Biochemist: The target is a DUF4258 domain-containing protein from Hyphomicrobiales, possibly just one domain of it.

Target sequence: MTPAKGAAFHFTNHALAMMAERSIAREWVERTLLEPEHVEPDPRHAAVLRAFRPLPERDGRVLRVVYRHVDTHFHVITMFLDRGRSK

Starting nanobody: QVQLVESGGGLVQAGDSLRLSCAASGRTDLIQDVAWFRQAPGKEREFVAAIRWIGGTTYYADSVRGRFTISKDNAKNTVNLRMNSLKSEDTAIYYCAARSSANAAKARNPEGYKYWGQGTQVTVSS

Predicted starting complex, target first:
Amino acid sequence: MTPAKGAAFHFTNHALAMMAERSIAREWVERTLLEPEHVEPDPRHAAVLRAFRPLPERDGRVLRVVYRHVDTHFHVITMFLDRGRSK
Amino acid sequence: QVQLVESGGGLVQAGDSLRLSCAASGRTDLIQDVAWFRQAPGKEREFVAAIRWIGGTTYYADSVRGRFTISKDNAKNTVNLRMNSLKSEDTAIYYCAARSSANAAKARNPEGYKYWGQGTQVTVSS
Repeated sequence: MTPAKGAAFHFTNHALAMMAERSIAREWVERTLLEPEHVEPDPRHAAVLRAFRPLPERDGRVLRVVYRHVDTHFHVITMFLDRGRSK
Repeated sequence: QVQLVESGGGLVQAGDSLRLSCAASGRTDLIQDVAWFRQAPGKEREFVAAIRWIGGTTYYADSVRGRFTISKDNAKNTVNLRMNSLKSEDTAIYYCAARSSANAAKARNPEGYKYWGQGTQVTVSS
């Protein structure tokens, strides 16, 4: 069992609803935050970050996770699967 | 965006220990990894060690495993490299570097790193 459970994640009610609506597994979100292909600031809110990772489970579609740090915690705001996005 | 400043280099004898520090400032929330690279005269910059910014997972070049320890001081946004049992072949300019990607294929390649310090000289005499 990896220490990935020791990393602290908080999901907003909105994020949980989007995961259910879009069939996005929690494990995919956590993996994207822990091992992103790329991280950049959100263009509208500088303290908000966007992490990107292709998902092999979804044929390489890129998961974008919108989050912020609170202390050592990842606070997950929302997420999207980007269509046709390539590296 | 991200500024990195190394310190702690110097002249030491073979067998001695030395501690390098890398202070990160600016947009440190973009950092995924911090690594140390080194460059000896006439050689290419080579990977030494890296640490994941969140969670603290570490990895090392084979040539330094067991002798060097990389660590992060979260309160100071500082990454340290403790170098024990130094050898003359450890003589180099040591660079701190940071990246905003966790892509493993580029983790040990200088081209995978966007932000660089100015370097600090370590000289190990016999």

How does the nanobody sit?

Structural biologist: Structures and outcomes here are all computed, so every gain or loss of binding is a prediction. Numbering runs sequentially along each chain.

The binder's CDR3, from Ser100 to Asn103, follows the target's Glu35–Pro36 loop and the strand after it, hydrogen bonding to Pro36, Glu37 and Val39. CDR1 meets the target's Pro36, Val39, Glu40, Pro41, Ala46 and Leu49, while CDR2 reaches its Leu34 and His69.

Biochemist: In CDR2, Arg52 hydrogen bonds to the backbone of the target's Leu34. Which is predicted to bind more strongly, R52P or the starting design?

Structural biologist: The starting design, by far. The variant has no reliable pose. Proline cannot donate that hydrogen bond, and its ring may also distort the loop.

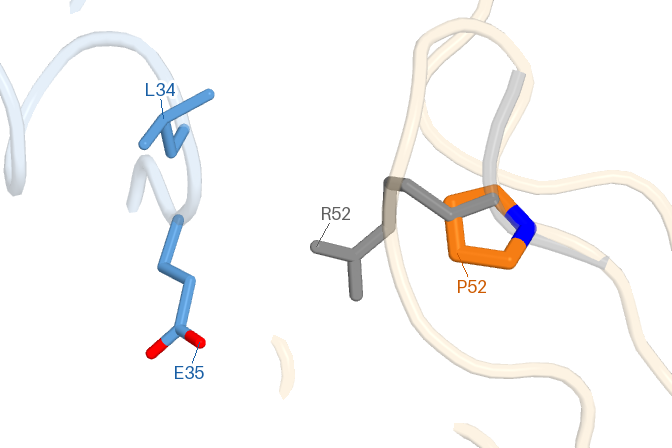
R52P, overlaid on the earlier pose near target Leu34 and Glu35, with the old side chain gray, the new one orange and target residues blue. Dashes in these pictures mark polar contacts in a single prediction; some don't hold up in repeat predictions, and the text doesn't count them.

Biochemist: The binder's Asp29 lies against the target's Leu49. Does D29V send predicted binding up, down or nowhere?

Structural biologist: Down, and the placement becomes uncertain. Valine might seem a natural partner for leucine, but this position may prefer a polar side chain.

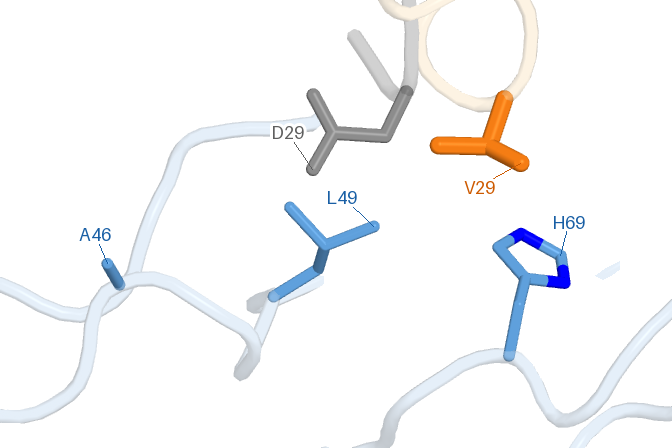
D29V with target Ala46, Leu49 and His69.

Biochemist: R27F/D29F replaces that aspartate along with Arg27, which touches the target's Pro41 and hydrogen bonds to its Ala46 backbone. Does predicted affinity improve?

Structural biologist: No, it drops, and no convincing pose emerges. Losing the hydrogen bond or crowding CDR1 with rings could be responsible, but the mutations cannot be separated.

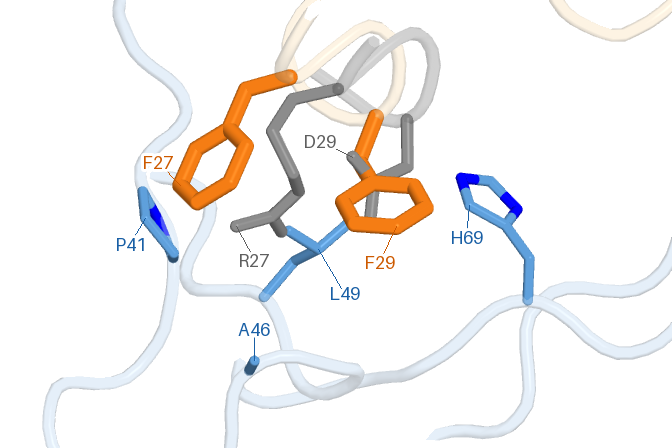
R27F/D29F with target Pro41, Ala46, Leu49 and His69.

Biochemist: Trp53 in CDR2 has no consistent contact with the target. Would W53L make a stronger or weaker binder?

Structural biologist: Stronger, by prediction, so it becomes the working design. Leu53 makes no lasting contact either, but neighbouring Arg52 gains a salt bridge to the target's Glu35. Removing the bulky ring may let the loop settle differently.

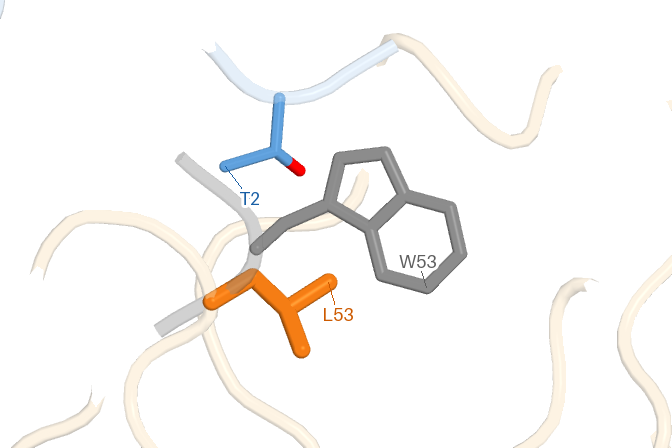
W53L with target Thr2.

Biochemist: In G55L/S100N/P110L, the original Gly55 and Pro110 have no regular target partners, while Ser100 pairs backbone to backbone with the target's Val39. How would you characterise the effect?

Structural biologist: Favourable: predicted binding improves, and all three carry forward. Leu55 rests against the target's Pro3, Leu34 and Glu35. Asn100 keeps the backbone pairing and adds a hydrogen bond to the Val39 backbone, while Leu110 stays out of contact. The added packing and bond could both help, though no single mutation can take the credit.

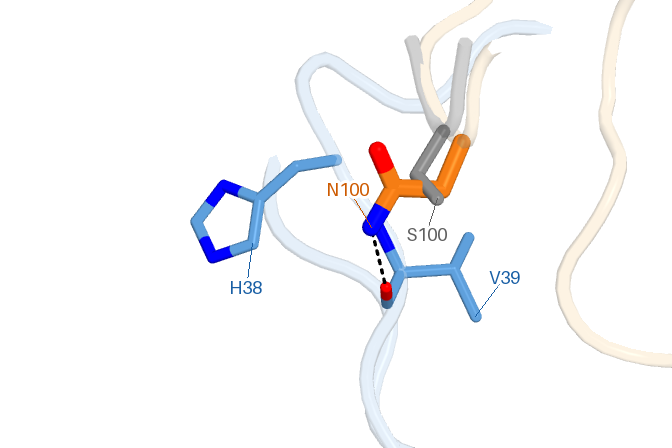
S100N with target His38 and Val39.

Biochemist: R99Q/G112S changes CDR3 residues that have no steady hold on the target. What is the consequence?

Structural biologist: Enhanced binding is predicted, and both join the working design. Neither new residue engages the target, and Asn100 even loses its extra bond to the target's Val39. The contacts do not explain this gain.

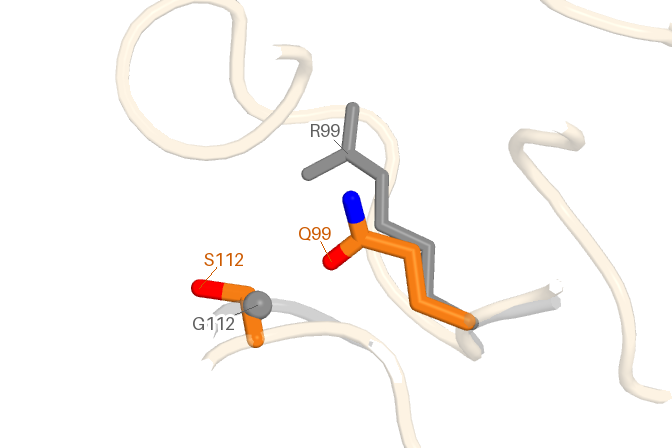
Close-up of R99Q/G112S.

Biochemist: D29N/S101P alters Asp29, against the target's Leu49, and Ser101, which hydrogen bonds to the target's Glu37 backbone. How does it rank against the working design?

Structural biologist: The working design is predicted to bind far more strongly, and the variant cannot be placed reliably. Proline removes the hydroxyl and constrains the backbone where CDR3 follows the target strand. That is a plausible cause, but Asn29 may contribute.

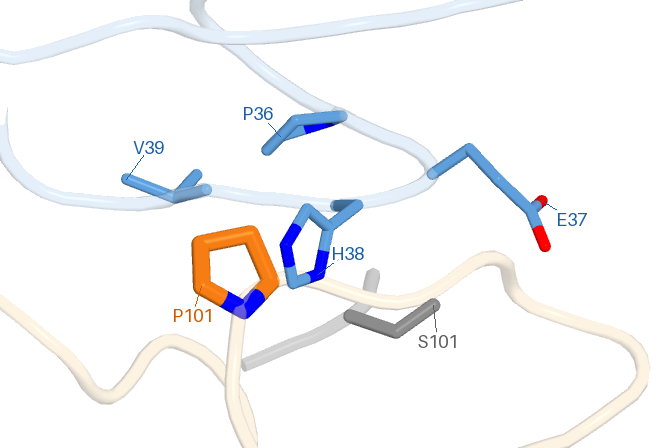
S101P, overlaid on the earlier pose near target Pro36, Glu37, His38 and Val39.

Biochemist: Arg52 now forms a salt bridge with the target's Glu35. Up, down or flat for R52K?

Structural biologist: Up in the prediction, so Lys52 stays. It keeps the same salt bridge. Its smaller charged tip may fit more comfortably, although the contacts alone do not distinguish the two.

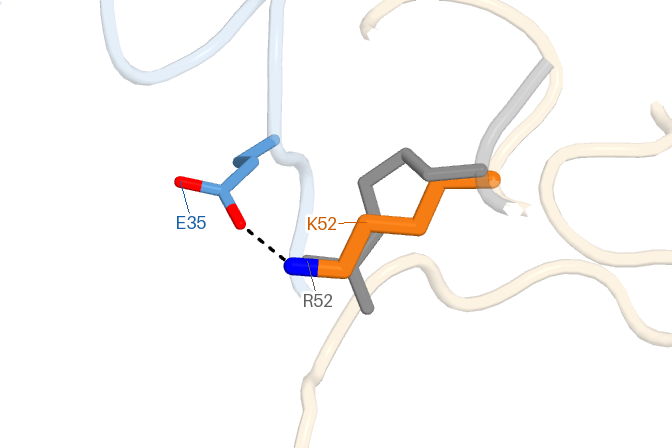
R52K with target Glu35.

Biochemist: The binder's Ala102 nestles against the target's Glu35 and Pro36, bonding backbone to backbone with the proline. Does A102I improve affinity?

Structural biologist: No, predicted affinity falls sharply, leaving no dependable pose. With the backbones so close, a branched side chain probably has too little room.

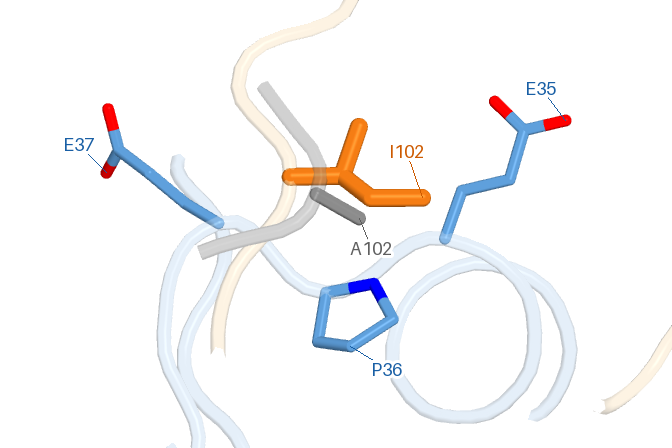
A102I with target Glu35, Pro36 and Glu37.

Biochemist: Consider R27H/Q32G/N103V. Arg27 now only grazes the target's Pro41, Ala46 and Leu49. Gln32 lies on its Pro36 and Val39, and Asn103 touches and hydrogen bonds to its Glu37. Stronger or weaker?

Structural biologist: Much weaker, as modelled, with no settled pose. Glycine gives up the glutamine's packing, and valine's side chain cannot hydrogen bond to glutamate. Either loss could matter, as could the histidine.

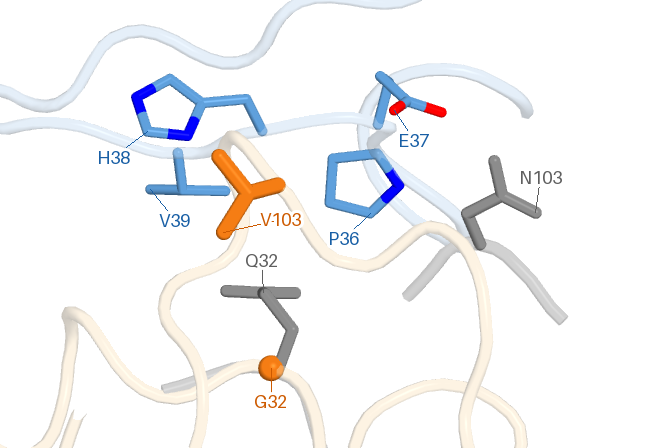
N103V and Q32G, overlaid on the earlier pose near target Pro36, Glu37, His38 and Val39.

Biochemist: A102Y/N103D changes the alanine on the target's Glu35 and Pro36, and the asparagine bonded to its Glu37. What is the effect?

Structural biologist: Strongly unfavourable: predicted binding suffers and the pose is uncertain. Tyrosine may crowd the site, as isoleucine seemed to, while aspartate would put negative charge beside a glutamate. Their separate shares are unknown.

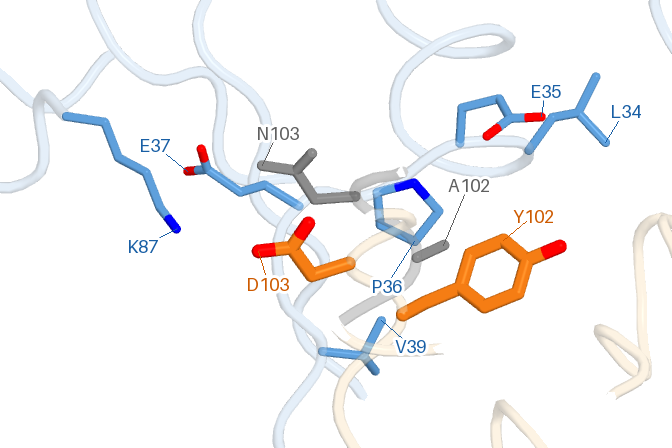
A102Y/N103D with target Leu34, Glu35, Pro36, Glu37, Val39 and Lys87.

Biochemist: Leu30 in CDR1 covers the target's Glu40 and Pro41. How would you sum up L30V?

Structural biologist: Predicted binding is essentially unaltered, so Leu30 stays. Valine keeps those contacts and adds the target's Val39, while the binder's Arg27 settles onto Pro41. Either aliphatic side chain seems adequate here.

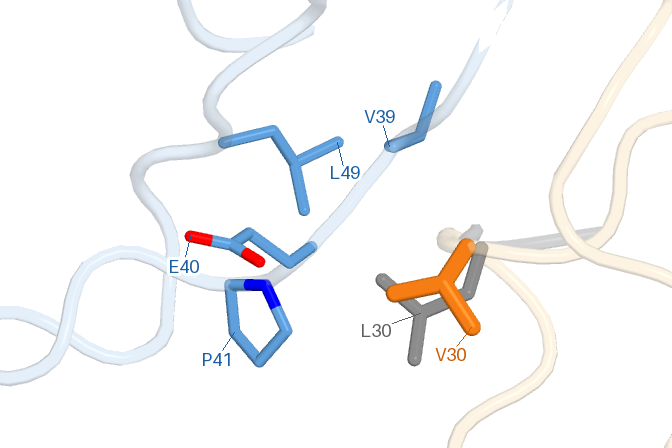
L30V with target Val39, Glu40, Pro41 and Leu49.

Biochemist: In the working design, Lys106 of CDR3 forms a salt bridge with the target's Glu37. Which ranks higher, that design or K106R?

Structural biologist: Neither; they look equivalent in the prediction, and lysine remains. Arginine makes the same bridge, suggesting that the charge matters more than its shape.

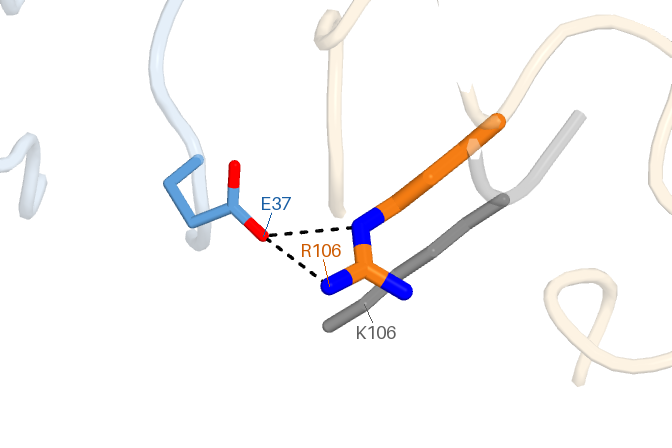
K106R with target Glu37.

Biochemist: R27K/L55H changes Arg27, lightly brushing the target's Pro41, Ala46 and Leu49, and Leu55, resting on its Leu34 and Glu35. Which way does predicted binding move?

Structural biologist: Far down. Lys27 finds no steady partner, His55 keeps only Leu34, and the binder's Asp29 loses the target's Leu49. Both CDR1 and CDR2 appear to loosen, so neither mutation can be blamed alone.

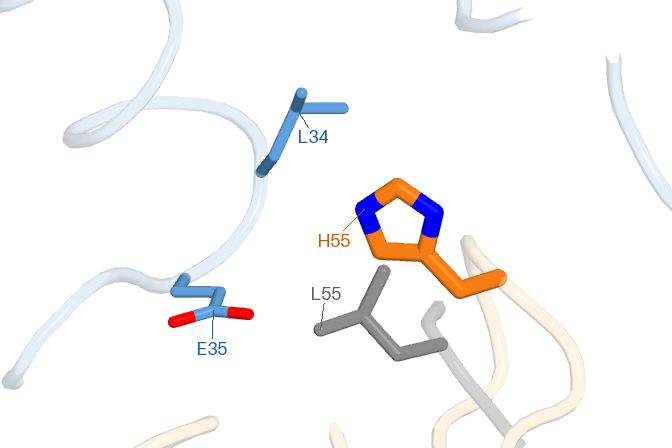
L55H with target Leu34 and Glu35.

Biochemist: Take that same leucine on the target's Leu34 and Glu35. Does L55F improve affinity?

Structural biologist: No, computed affinity drops. Phenylalanine keeps both contacts and also reaches the target's Lys5, so touching more residues is no guarantee of a gain. A flat, rigid ring may fit this surface less well than leucine.

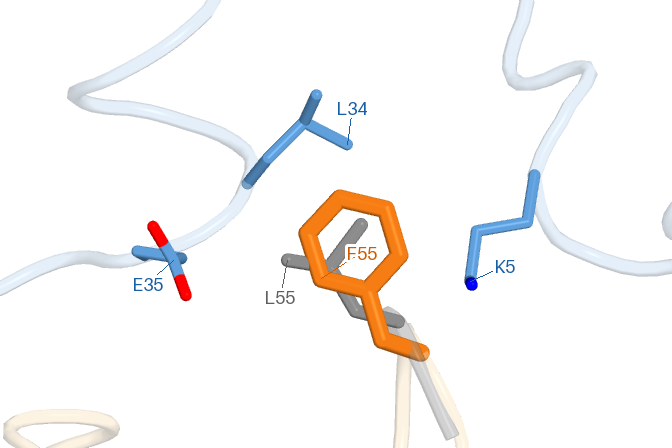
L55F with target Lys5, Leu34 and Glu35.

Biochemist: The binder's Ser101 hydrogen bonds to the target's Glu37 backbone. Would S101D be stronger or weaker?

Structural biologist: Far weaker by prediction, without a trustworthy pose. Aspartate lacks serine's donor hydroxyl and brings negative charge to an acidic stretch. Proline lacks that hydroxyl too, so both results fit a preference for a small donor.

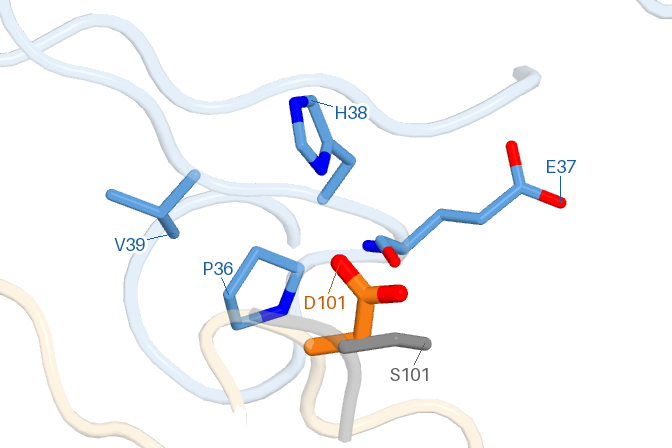
S101D with target Pro36, Glu37, His38 and Val39.

Biochemist: Asp33 in CDR1 makes no persistent target contact. How would you characterise D33T?

Structural biologist: Favourable: predicted binding improves, and Thr33 enters the working design. It makes no persistent contact either. Removing a negative charge might ease the approach to the target's glutamates, but the contacts offer no direct explanation.

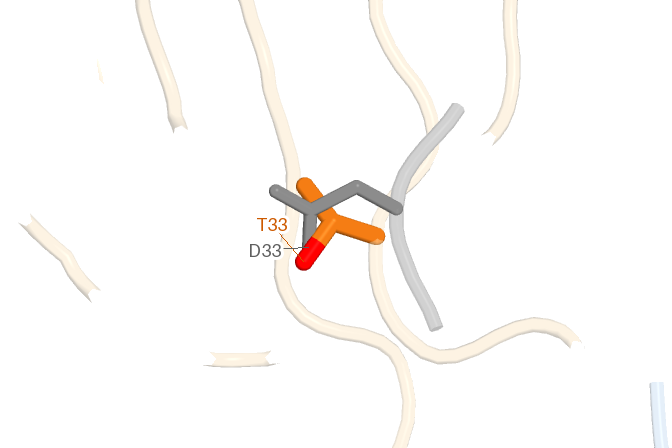
Close-up of D33T.

Biochemist: With Thr33 in place, Lys106 still bridges to the target's Glu37. What follows from K106R in this background?

Structural biologist: Unaltered binding is predicted again, and lysine is retained. Arginine preserves the bridge, so either cation seems to serve.

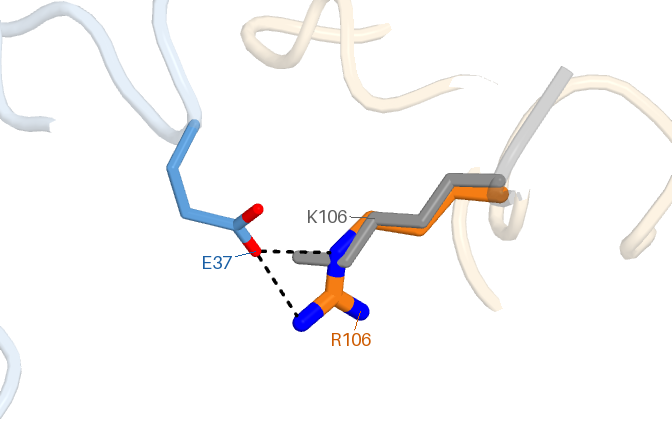
K106R beside target Glu37.

Biochemist: The binder's Asp29 still sits on the target's Leu49. How does D29Q rank against the working design?

Structural biologist: They are predicted to bind about equally, so Asp29 stays. Glutamine shifts to the target's His69, and the binder's Arg27 leans on Pro41. The negative charge therefore seems dispensable when a polar residue replaces it, although the asparagine variant, paired with S101P, leaves doubt about how general that is.

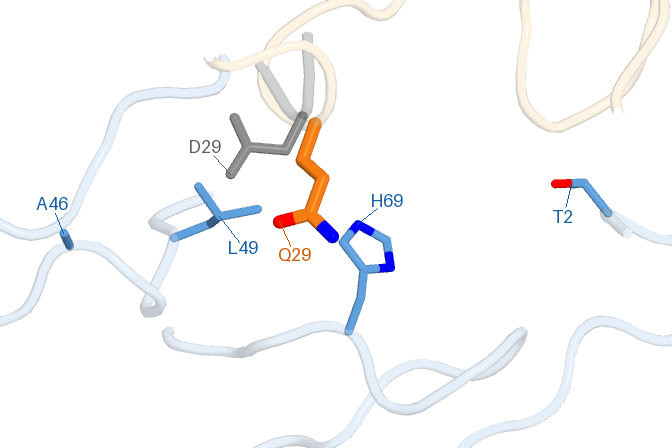
D29Q with target Thr2, Ala46, Leu49 and His69.

Biochemist: Which design comes out best overall?

Structural biologist: The one carrying D33T/R52K/W53L/G55L/R99Q/S100N/P110L/G112S. It is predicted to bind far better than the start, and its interface is modelled with confidence.

Final sequence: QVQLVESGGGLVQAGDSLRLSCAASGRTDLIQTVAWFRQAPGKEREFVAAIKLILGTTYYADSVRGRFTISKDNAKNTVNLRMNSLKSEDTAIYYCAAQNSANAAKARNLESYKYWGQGTQVTVSS

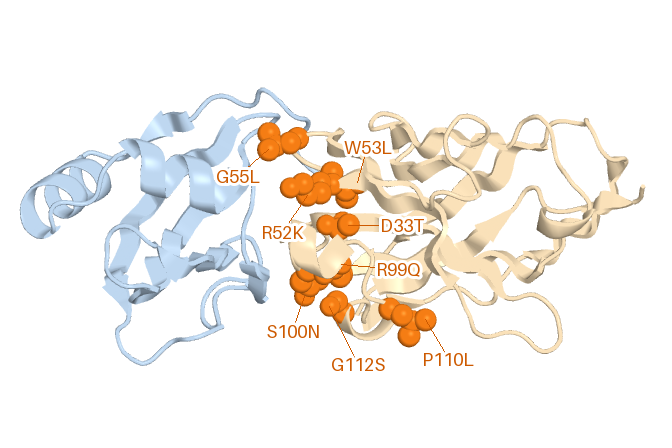
The final complex, with the target pale blue, the binder pale orange and side chains that differ from the start as orange spheres.

Biochemist: So what does this target want from a binder?

Structural biologist: The predictions favour a CDR3 that closely follows the target from Glu35 to Val39. The binder's Asn100 and Ala102 pair with the backbone of Val39 and Pro36, and Ser101 and Asn103 hydrogen bond to Glu37. That suggests a small donor at 101, a tiny side chain at 102 and, less certainly, a neutral amide at 103.

Positive charges flank this stretch. Binder position 52 meets the target's Glu35, with lysine preferred, and position 106 meets Glu37 with either lysine or arginine.

Packing completes the site. The binder's Ile54 lies on the target's Leu34 and Phe74, and its Leu55 on Leu34 and Glu35. In CDR1, leucine or valine at 30 covers the target's Glu40 and Pro41, Gln32 covers Pro36 and Val39, and aspartate or glutamine suits 29. Arg27 bonds to the target's Ala46 backbone and seems worth keeping, though it was never changed alone. Positions outside direct contact count too, with leucine favoured at 53 and threonine at 33.

The predictions argue against proline at binder position 52, valine at 29, rings at 55, bulk at 102, and acidic residues or proline in the CDR3 stretch that runs beside the target's glutamates.